The site on this TfoX/Sxy family protein from Microbulbifer posed a mixed chemical problem: aromatic and methionine side chains lay among arginines and a lysine, so a binder had to cover a greasy surface while accommodating the positive charge around it.

Target sequence: MSSEEELLSRVRKAFSQVPNVTERRMFGSMGFLVNGNLCIGCRPERIMCRIDPELHDKAIAQNGCRTVVMRGHEYRGWVYVDADSVRTQHSLKRWIDQALSYVESLPPKER

Starting design, a 90-residue helical minibinder: SEALREVKAVLREMRRKVARFPPEERAHAMRLIGEVRVAVLRAKGDPDPEEKVEEALDYLEFALDKRPEMGEPVARLRRAARRYVREILQ

Predicted structure:
Amino acid sequence: MSSEEELLSRVRKAFSQVPNVTERRMFGSMGFLVNGNLCIGCRPERIMCRIDPELHDKAIAQNGCRTVVMRGHEYRGWVYVDADSVRTQHSLKRWIDQALSYVESLPPKER
Amino acid sequence: SEALREVKAVLREMRRKVARFPPEERAHAMRLIGEVRVAVLRAKGDPDPEEKVEEALDYLEFALDKRPEMGEPVARLRRAARRYVREILQ
């Protein structure tokens, strides 16, 4: 049962009651955009979360959470969280809710 | 082609806007703009031009995400680049 449930389907469940969510493939991942702003990026092995940059240091102090680095550039306010660190729906939802709290405060983006 | 001319025009516009960024952000954005240009210009000779062009655009869009003034040019760039790749694949 748990081996058949992919991280992507669990992320979709967490977003099921959230308004104005769209999905878009990005970076070989599935992106979840809220009001046009990227909120979560999902691969089988980890999620990428957009969080309040002022909370970045606190977030990466947690095991399995690290700064996003792309093309040699560190992105404060973006973290990877390993799938092994969000094995329960409760732990996954905690990260997604933190990302939602920040992203919902951003101006909408037209797409 | 008209699509390729539009890609080049948007890249020029974006370089002008990026020129005003703080130095480290400017250097990073300029490098990614260059990567999009290279991917587009080499698309005819590439076995998988769509994947490479889209990947370069994704990195550029991500780097510019917190710059509202860059959203519309990025969207235009992606549309023009997609049209060009579609023309090549016909």

All structures and binding effects described here were computed rather than measured, and may be mistaken.

The first step made the binder mutations p.Phe62Asp and p.Arg78His. Phe62, on helix 3, had packed against target Phe27, Leu38, Met48, Met70, Tyr75 and Trp78; binder Arg78, on helix 4, had lain near the like-charged target Arg24. The pair was predicted to impair binding severely. No reliable pose emerged, plausibly because burying a carboxylate among hydrophobic groups is costly.

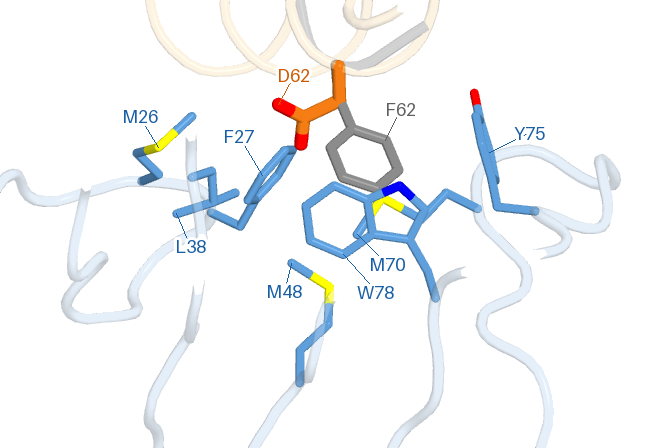
Mutation p.Phe62Asp overlaid on the earlier pose near target Phe27, Met70 and Trp78, with the old side chain gray, the new one orange and target residues blue. Only one of the repeated predictions is pictured each time, with dashes for its possible hydrogen bonds; the text goes by what most predictions agree on, which may be fewer bonds.

Again from the starting design, p.Glu61Gln and p.Phe62Tyr altered a residue salt-bridged to target Arg24 and Arg111 and its hydrophobic neighbor. Predicted binding was greatly impaired. The complex could not be modelled confidently; lost charge pairing or a poorly accommodated hydroxyl could have been responsible.

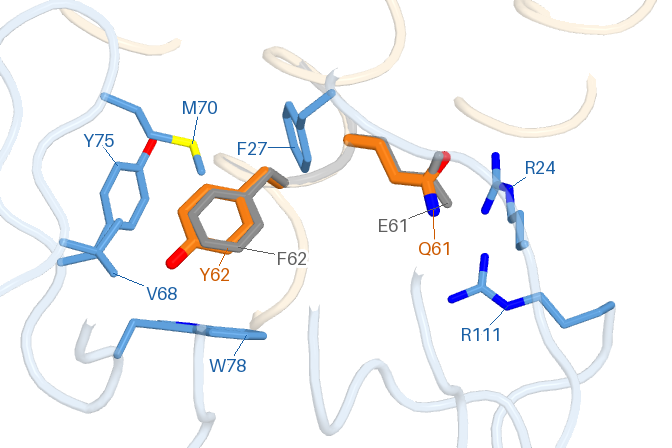
Mutations p.Glu61Gln and p.Phe62Tyr overlaid on the earlier pose near target Arg24, Phe27, Trp78 and Arg111.

Next came p.Tyr59Phe and p.Ala63Ile. Binder Tyr59 had rested on target Phe27, Met70 and Arg71, while Ala63 had grazed target Tyr75. This combination was predicted to impair binding. Phe59 kept the same partners, Ile63 packed on Tyr75, and binder Asp65 gained a salt bridge to target Arg111. However, binder His28 lost its hydrogen bond to Tyr75, and binder Leu32 and Phe62 left target Arg71 and Leu38, respectively, suggesting that the added bulk disturbed its surroundings.

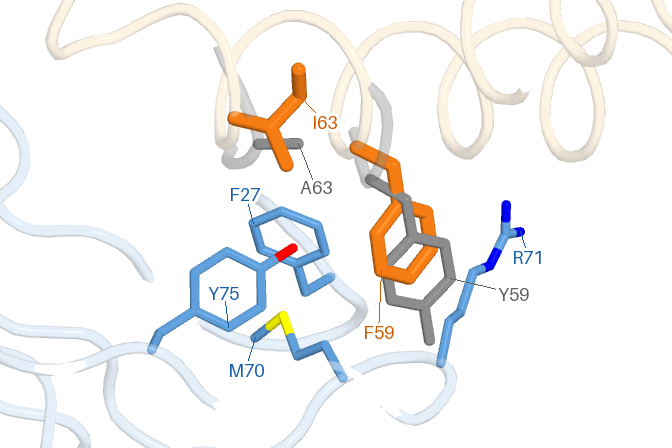
Mutations p.Tyr59Phe and p.Ala63Ile beside target Phe27, Met70, Arg71 and Tyr75.

Mutations p.Leu32Phe and p.Phe62Pro replaced a helix 2 residue lying against target Arg71 and the ring in the hydrophobic patch. A large impairment of binding was predicted. No dependable pose was found, perhaps because proline, lacking a backbone amide hydrogen, disrupted helix 3.

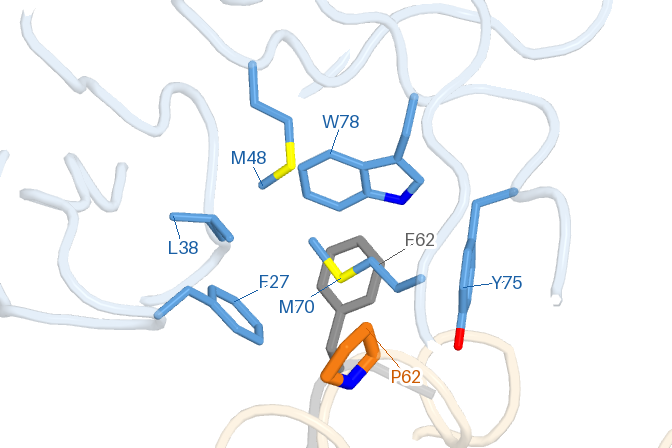
Mutation p.Phe62Pro overlaid on the earlier pose near target Phe27, Met48 and Trp78.

The following step combined p.His28Pro with p.Lys52Arg. Binder His28 had packed on target His73 and hydrogen-bonded to Tyr75; Lys52 had no persistent partner. The variant was predicted to impair binding sharply. Pro28 only brushed His73 and Arg52 remained unengaged, so the lost histidine contacts or a distorted helix 2 seemed the likelier cause.

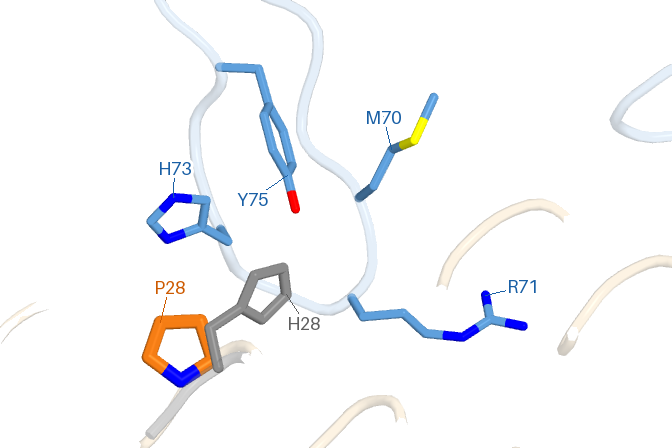
Mutation p.His28Pro beside target His73 and Tyr75.

With p.His28Ala and p.Phe62Ala, both binder rings that touched target Tyr75 were removed. Binding was predicted to be heavily impaired. The pose became uncertain, presumably because methyl groups covered too little of the target.

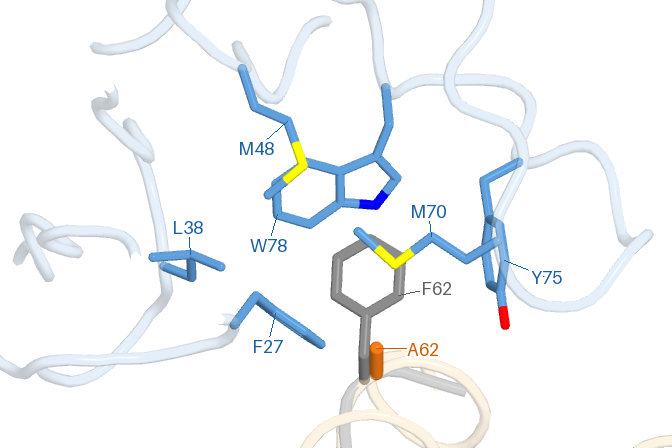
Mutation p.Phe62Ala overlaid on the earlier pose near target Phe27, Tyr75 and Trp78.

Mutation p.Glu35Asp shortened the binder's salt-bridge partner for target Arg71, and p.Phe62Leu exchanged the ring in the hydrophobic patch for a branched chain. Together they were predicted to impair binding markedly. Asp35 kept the bridge, and Leu62 reached target Phe27, Met70, Tyr75 and Trp78 but not Leu38 or Met48. Binder Leu32 also left Arg71. These modest changes did not fully explain the result.

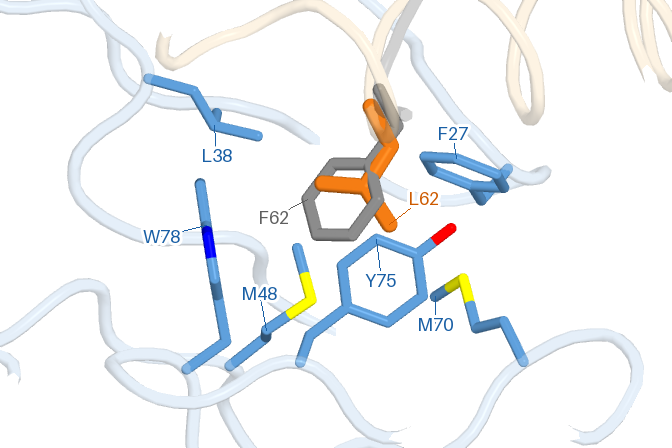
Mutation p.Phe62Leu among target Phe27, Leu38, Met48, Met70, Tyr75 and Trp78.

Mutations p.Tyr59Trp and p.Ala63Lys enlarged the binder residues facing target Phe27, Met70 and Arg71 and, loosely, Tyr75. The prediction was for strongly impaired binding. No credible pose remained; crowding, or another positive charge near a basic surface, may have contributed.

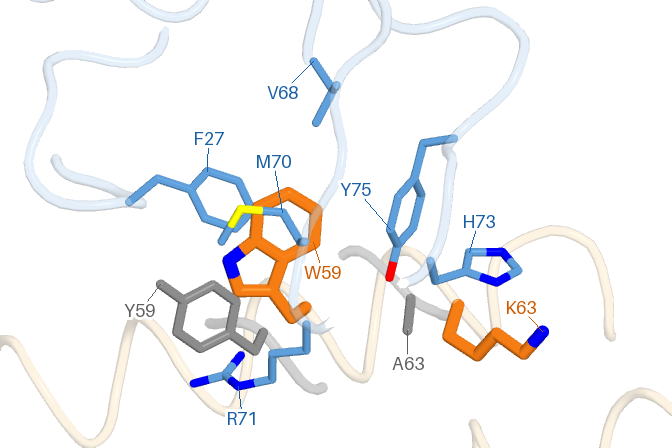
Mutations p.Tyr59Trp and p.Ala63Lys with target Phe27, Met70, Arg71 and Tyr75.

The next step introduced p.Asp65Ser and p.Gly71Asn. Binder Asp65 had formed salt bridges with target Arg50 and Lys109, whereas Gly71 had no lasting contact. The pair was predicted to improve binding and became the running best. In a shifted pose, Ser65 hydrogen-bonded to target Trp78 and, through its backbone, to Arg50, while Asn71 grazed Lys109. Binder Glu54 and Asp58 now paired with target Arg24, and Glu61 moved from Arg24 to Lys109. Binder Leu32 lost target Arg71, and Asp58 its bond to the target Phe27 backbone. A small polar residue may have suited the space beside Trp78, although neither mutation was tested alone.

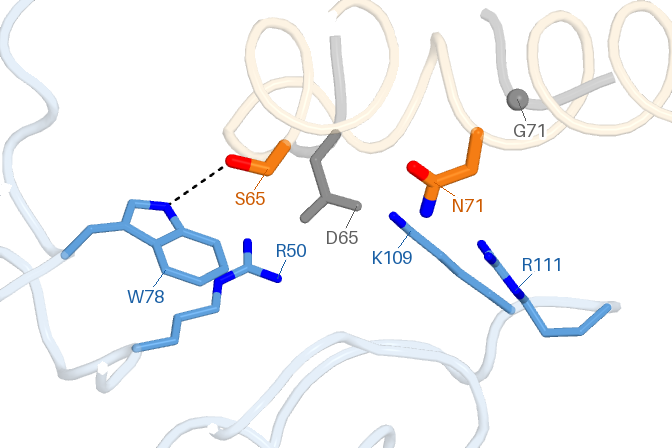
Mutations p.Asp65Ser and p.Gly71Asn beside target Arg50, Trp78 and Lys109.

On this new background, p.Asp58Ser and p.Glu61Asn neutralized two binder acids. Asp58 had paired with target Arg24 and packed on Met26 and Phe27; Glu61 had bridged to Lys109 and Arg111. Predicted binding was drastically impaired. The absence of a trustworthy pose suggested that the basic rim needed countercharge.

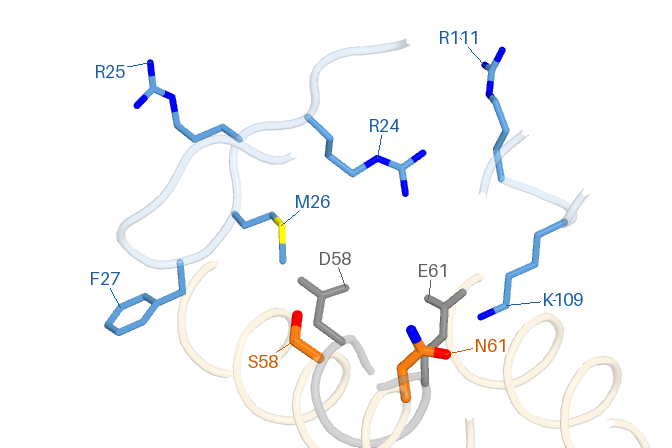
Mutations p.Asp58Ser and p.Glu61Asn with target Arg24, Phe27, Lys109 and Arg111.

Mutations p.Glu35Gln and p.Ser65Ile changed the binder's acid facing target Arg71 and the serine bonded to target Arg50 and Trp78. They were predicted to impair binding greatly relative to the running best. Gln35 hydrogen-bonded to Arg71, Ile65 merely packed on Trp78, and the pose moved, with binder Glu61 replacing Glu54 at target Arg24. Weaker polar pairing at either mutated site was a plausible cause.

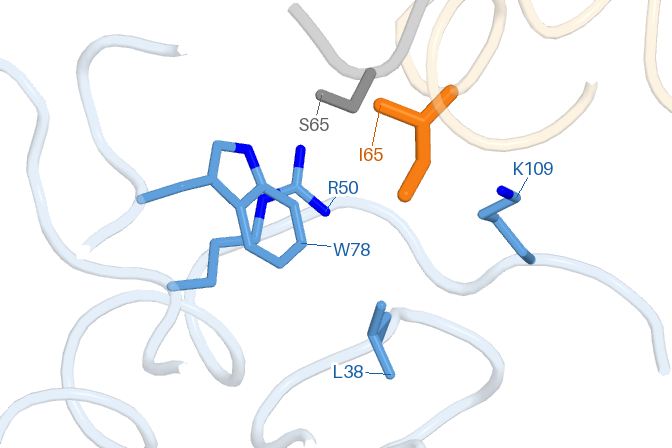
Mutation p.Ser65Ile beside target Arg50 and Trp78.

Then p.Phe62Leu was paired with p.Arg82Asp. In the running best, Phe62 had touched target Phe27, Met48, Met70, Tyr75 and Trp78, and binder Arg82 had sat near target Arg24. Impaired binding was predicted. Leu62 missed Met48, and Asp82 found no stable partner. As the pose shifted, Arg24 exchanged binder Glu54 and Asp58 for Glu61, which may have offset any relief of repulsion.

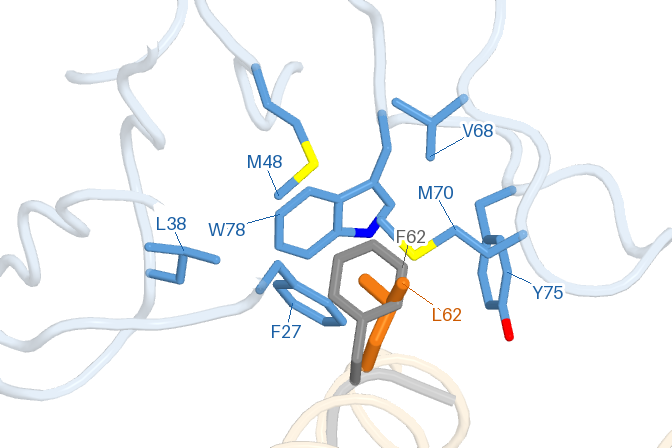
Mutation p.Phe62Leu among target Phe27, Met48, Met70, Tyr75 and Trp78.

Mutations p.Glu55Asp and p.Phe62Ile changed a binder acid with no regular contact and the ring in the hydrophobic patch. The step was predicted to impair binding severely. Asp55 hydrogen-bonded to the target Phe27 backbone, Ile62 lost Met48, and a displaced pose again put binder Glu61 on target Arg24 instead of Glu54. Isoleucine had the same partners as leucine, so its β-branched shape or the displacement may have mattered.

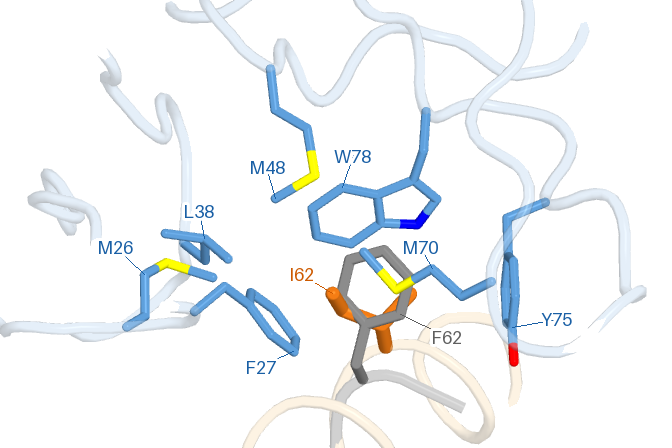
Mutation p.Phe62Ile among target Phe27, Met48, Met70, Tyr75 and Trp78.

With p.Tyr59Asn and p.Arg82Ile, the binder gave up the ring on target Phe27, Met70 and Arg71 and a positive charge near target Arg24. Binding was predicted to be much impaired. No convincing pose resulted, possibly because asparagine could not replace the aromatic packing.

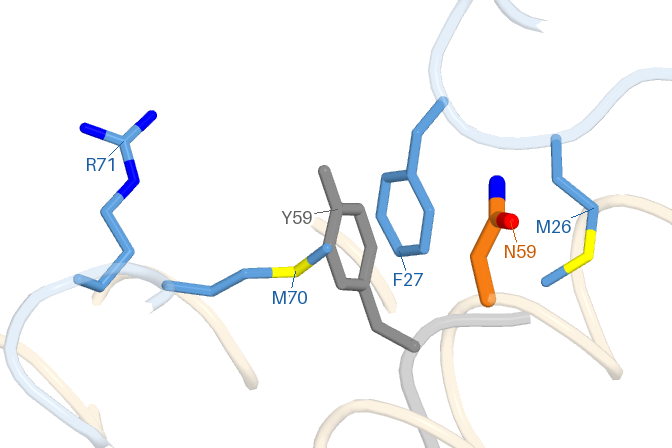
Mutation p.Tyr59Asn with target Phe27, Met70 and Arg71.

Another step joined p.Glu61Asp, at the acid bridging target Lys109 and Arg111, with p.Phe62Leu in the hydrophobic patch. It was predicted to improve binding, and both mutations entered the running best. Asp61 retained only Lys109, and Leu62 kept target Phe27, Met70, Tyr75 and Trp78. Elsewhere, binder Ser65 packed on Trp78, Pro68 met target Pro107, and Asn71 hydrogen-bonded to target Asn37. The smaller side chains may have let helix 4 settle closer; leucine's earlier outcomes suggested that its effect depended on context.

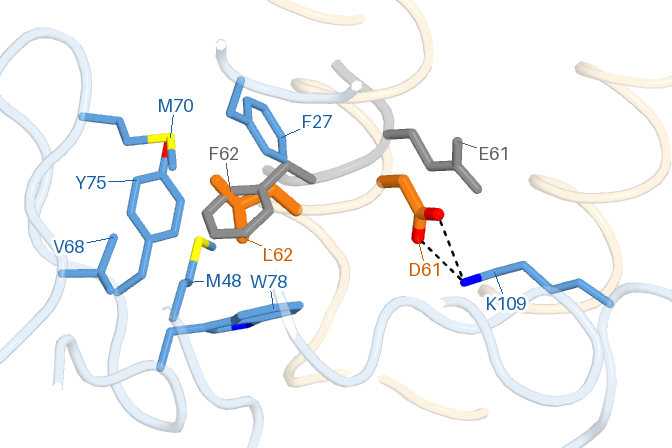
Mutations p.Glu61Asp and p.Phe62Leu with target Phe27, Met70, Trp78 and Lys109.

From that design, p.Glu35Arg reversed the charge facing target Arg71, and p.Asn71Glu replaced a binder amide that had bonded to target Asn37 and the Pro107 backbone and packed on Lys109. A major impairment of binding was predicted. The pose could not be established, consistent with repulsion between arginines or loss of a hydrogen-bond donor.

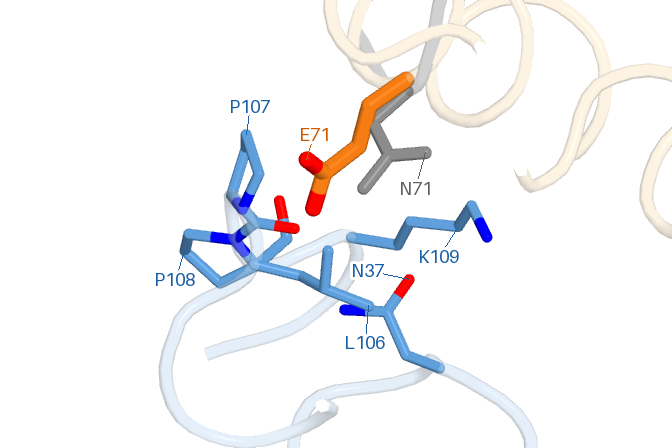
Mutation p.Asn71Glu overlaid on the earlier pose near target Asn37, Pro107 and Lys109.

The best design overall carried p.Glu61Asp, p.Phe62Leu, p.Asp65Ser and p.Gly71Asn. It had a confidently modelled interface and was predicted to bind far better than the starting design.

Final sequence: SEALREVKAVLREMRRKVARFPPEERAHAMRLIGEVRVAVLRAKGDPDPEEKVEEALDYLDLALSKRPEMNEPVARLRRAARRYVREILQ

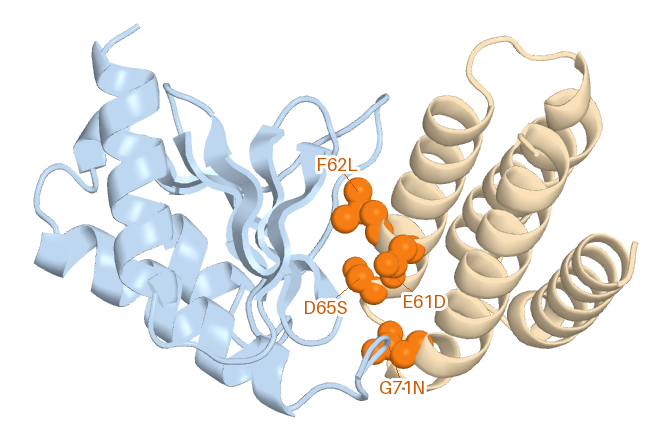
The final complex, with the target pale blue, the binder pale orange and side chains differing from the start as orange spheres.

Because mutations came in pairs, preferences at single positions remained inferences. The predictions favored a hydrophobic center, with binder Tyr59 and leucine or phenylalanine at 62 covering target Phe27, Met70 and their aromatic neighbors, and binder His28 against target His73 and Tyr75. Around it they favored binder acids: Glu35 for target Arg71, Glu54 and Asp58 for Arg24, and Asp61 for Lys109. Neutral hydrogen-bonding residues suited the remaining edge, with binder Ser65 at target Arg50 and Trp78, and binder Asn71 at target Asn37 and Pro107. The predictions disfavored designs with proline at binder positions 28 or 62, polar, tiny or β-branched residues at 62, added bulk at 63 or 65, or neutralized or reversed charge at 35, 58 and 61.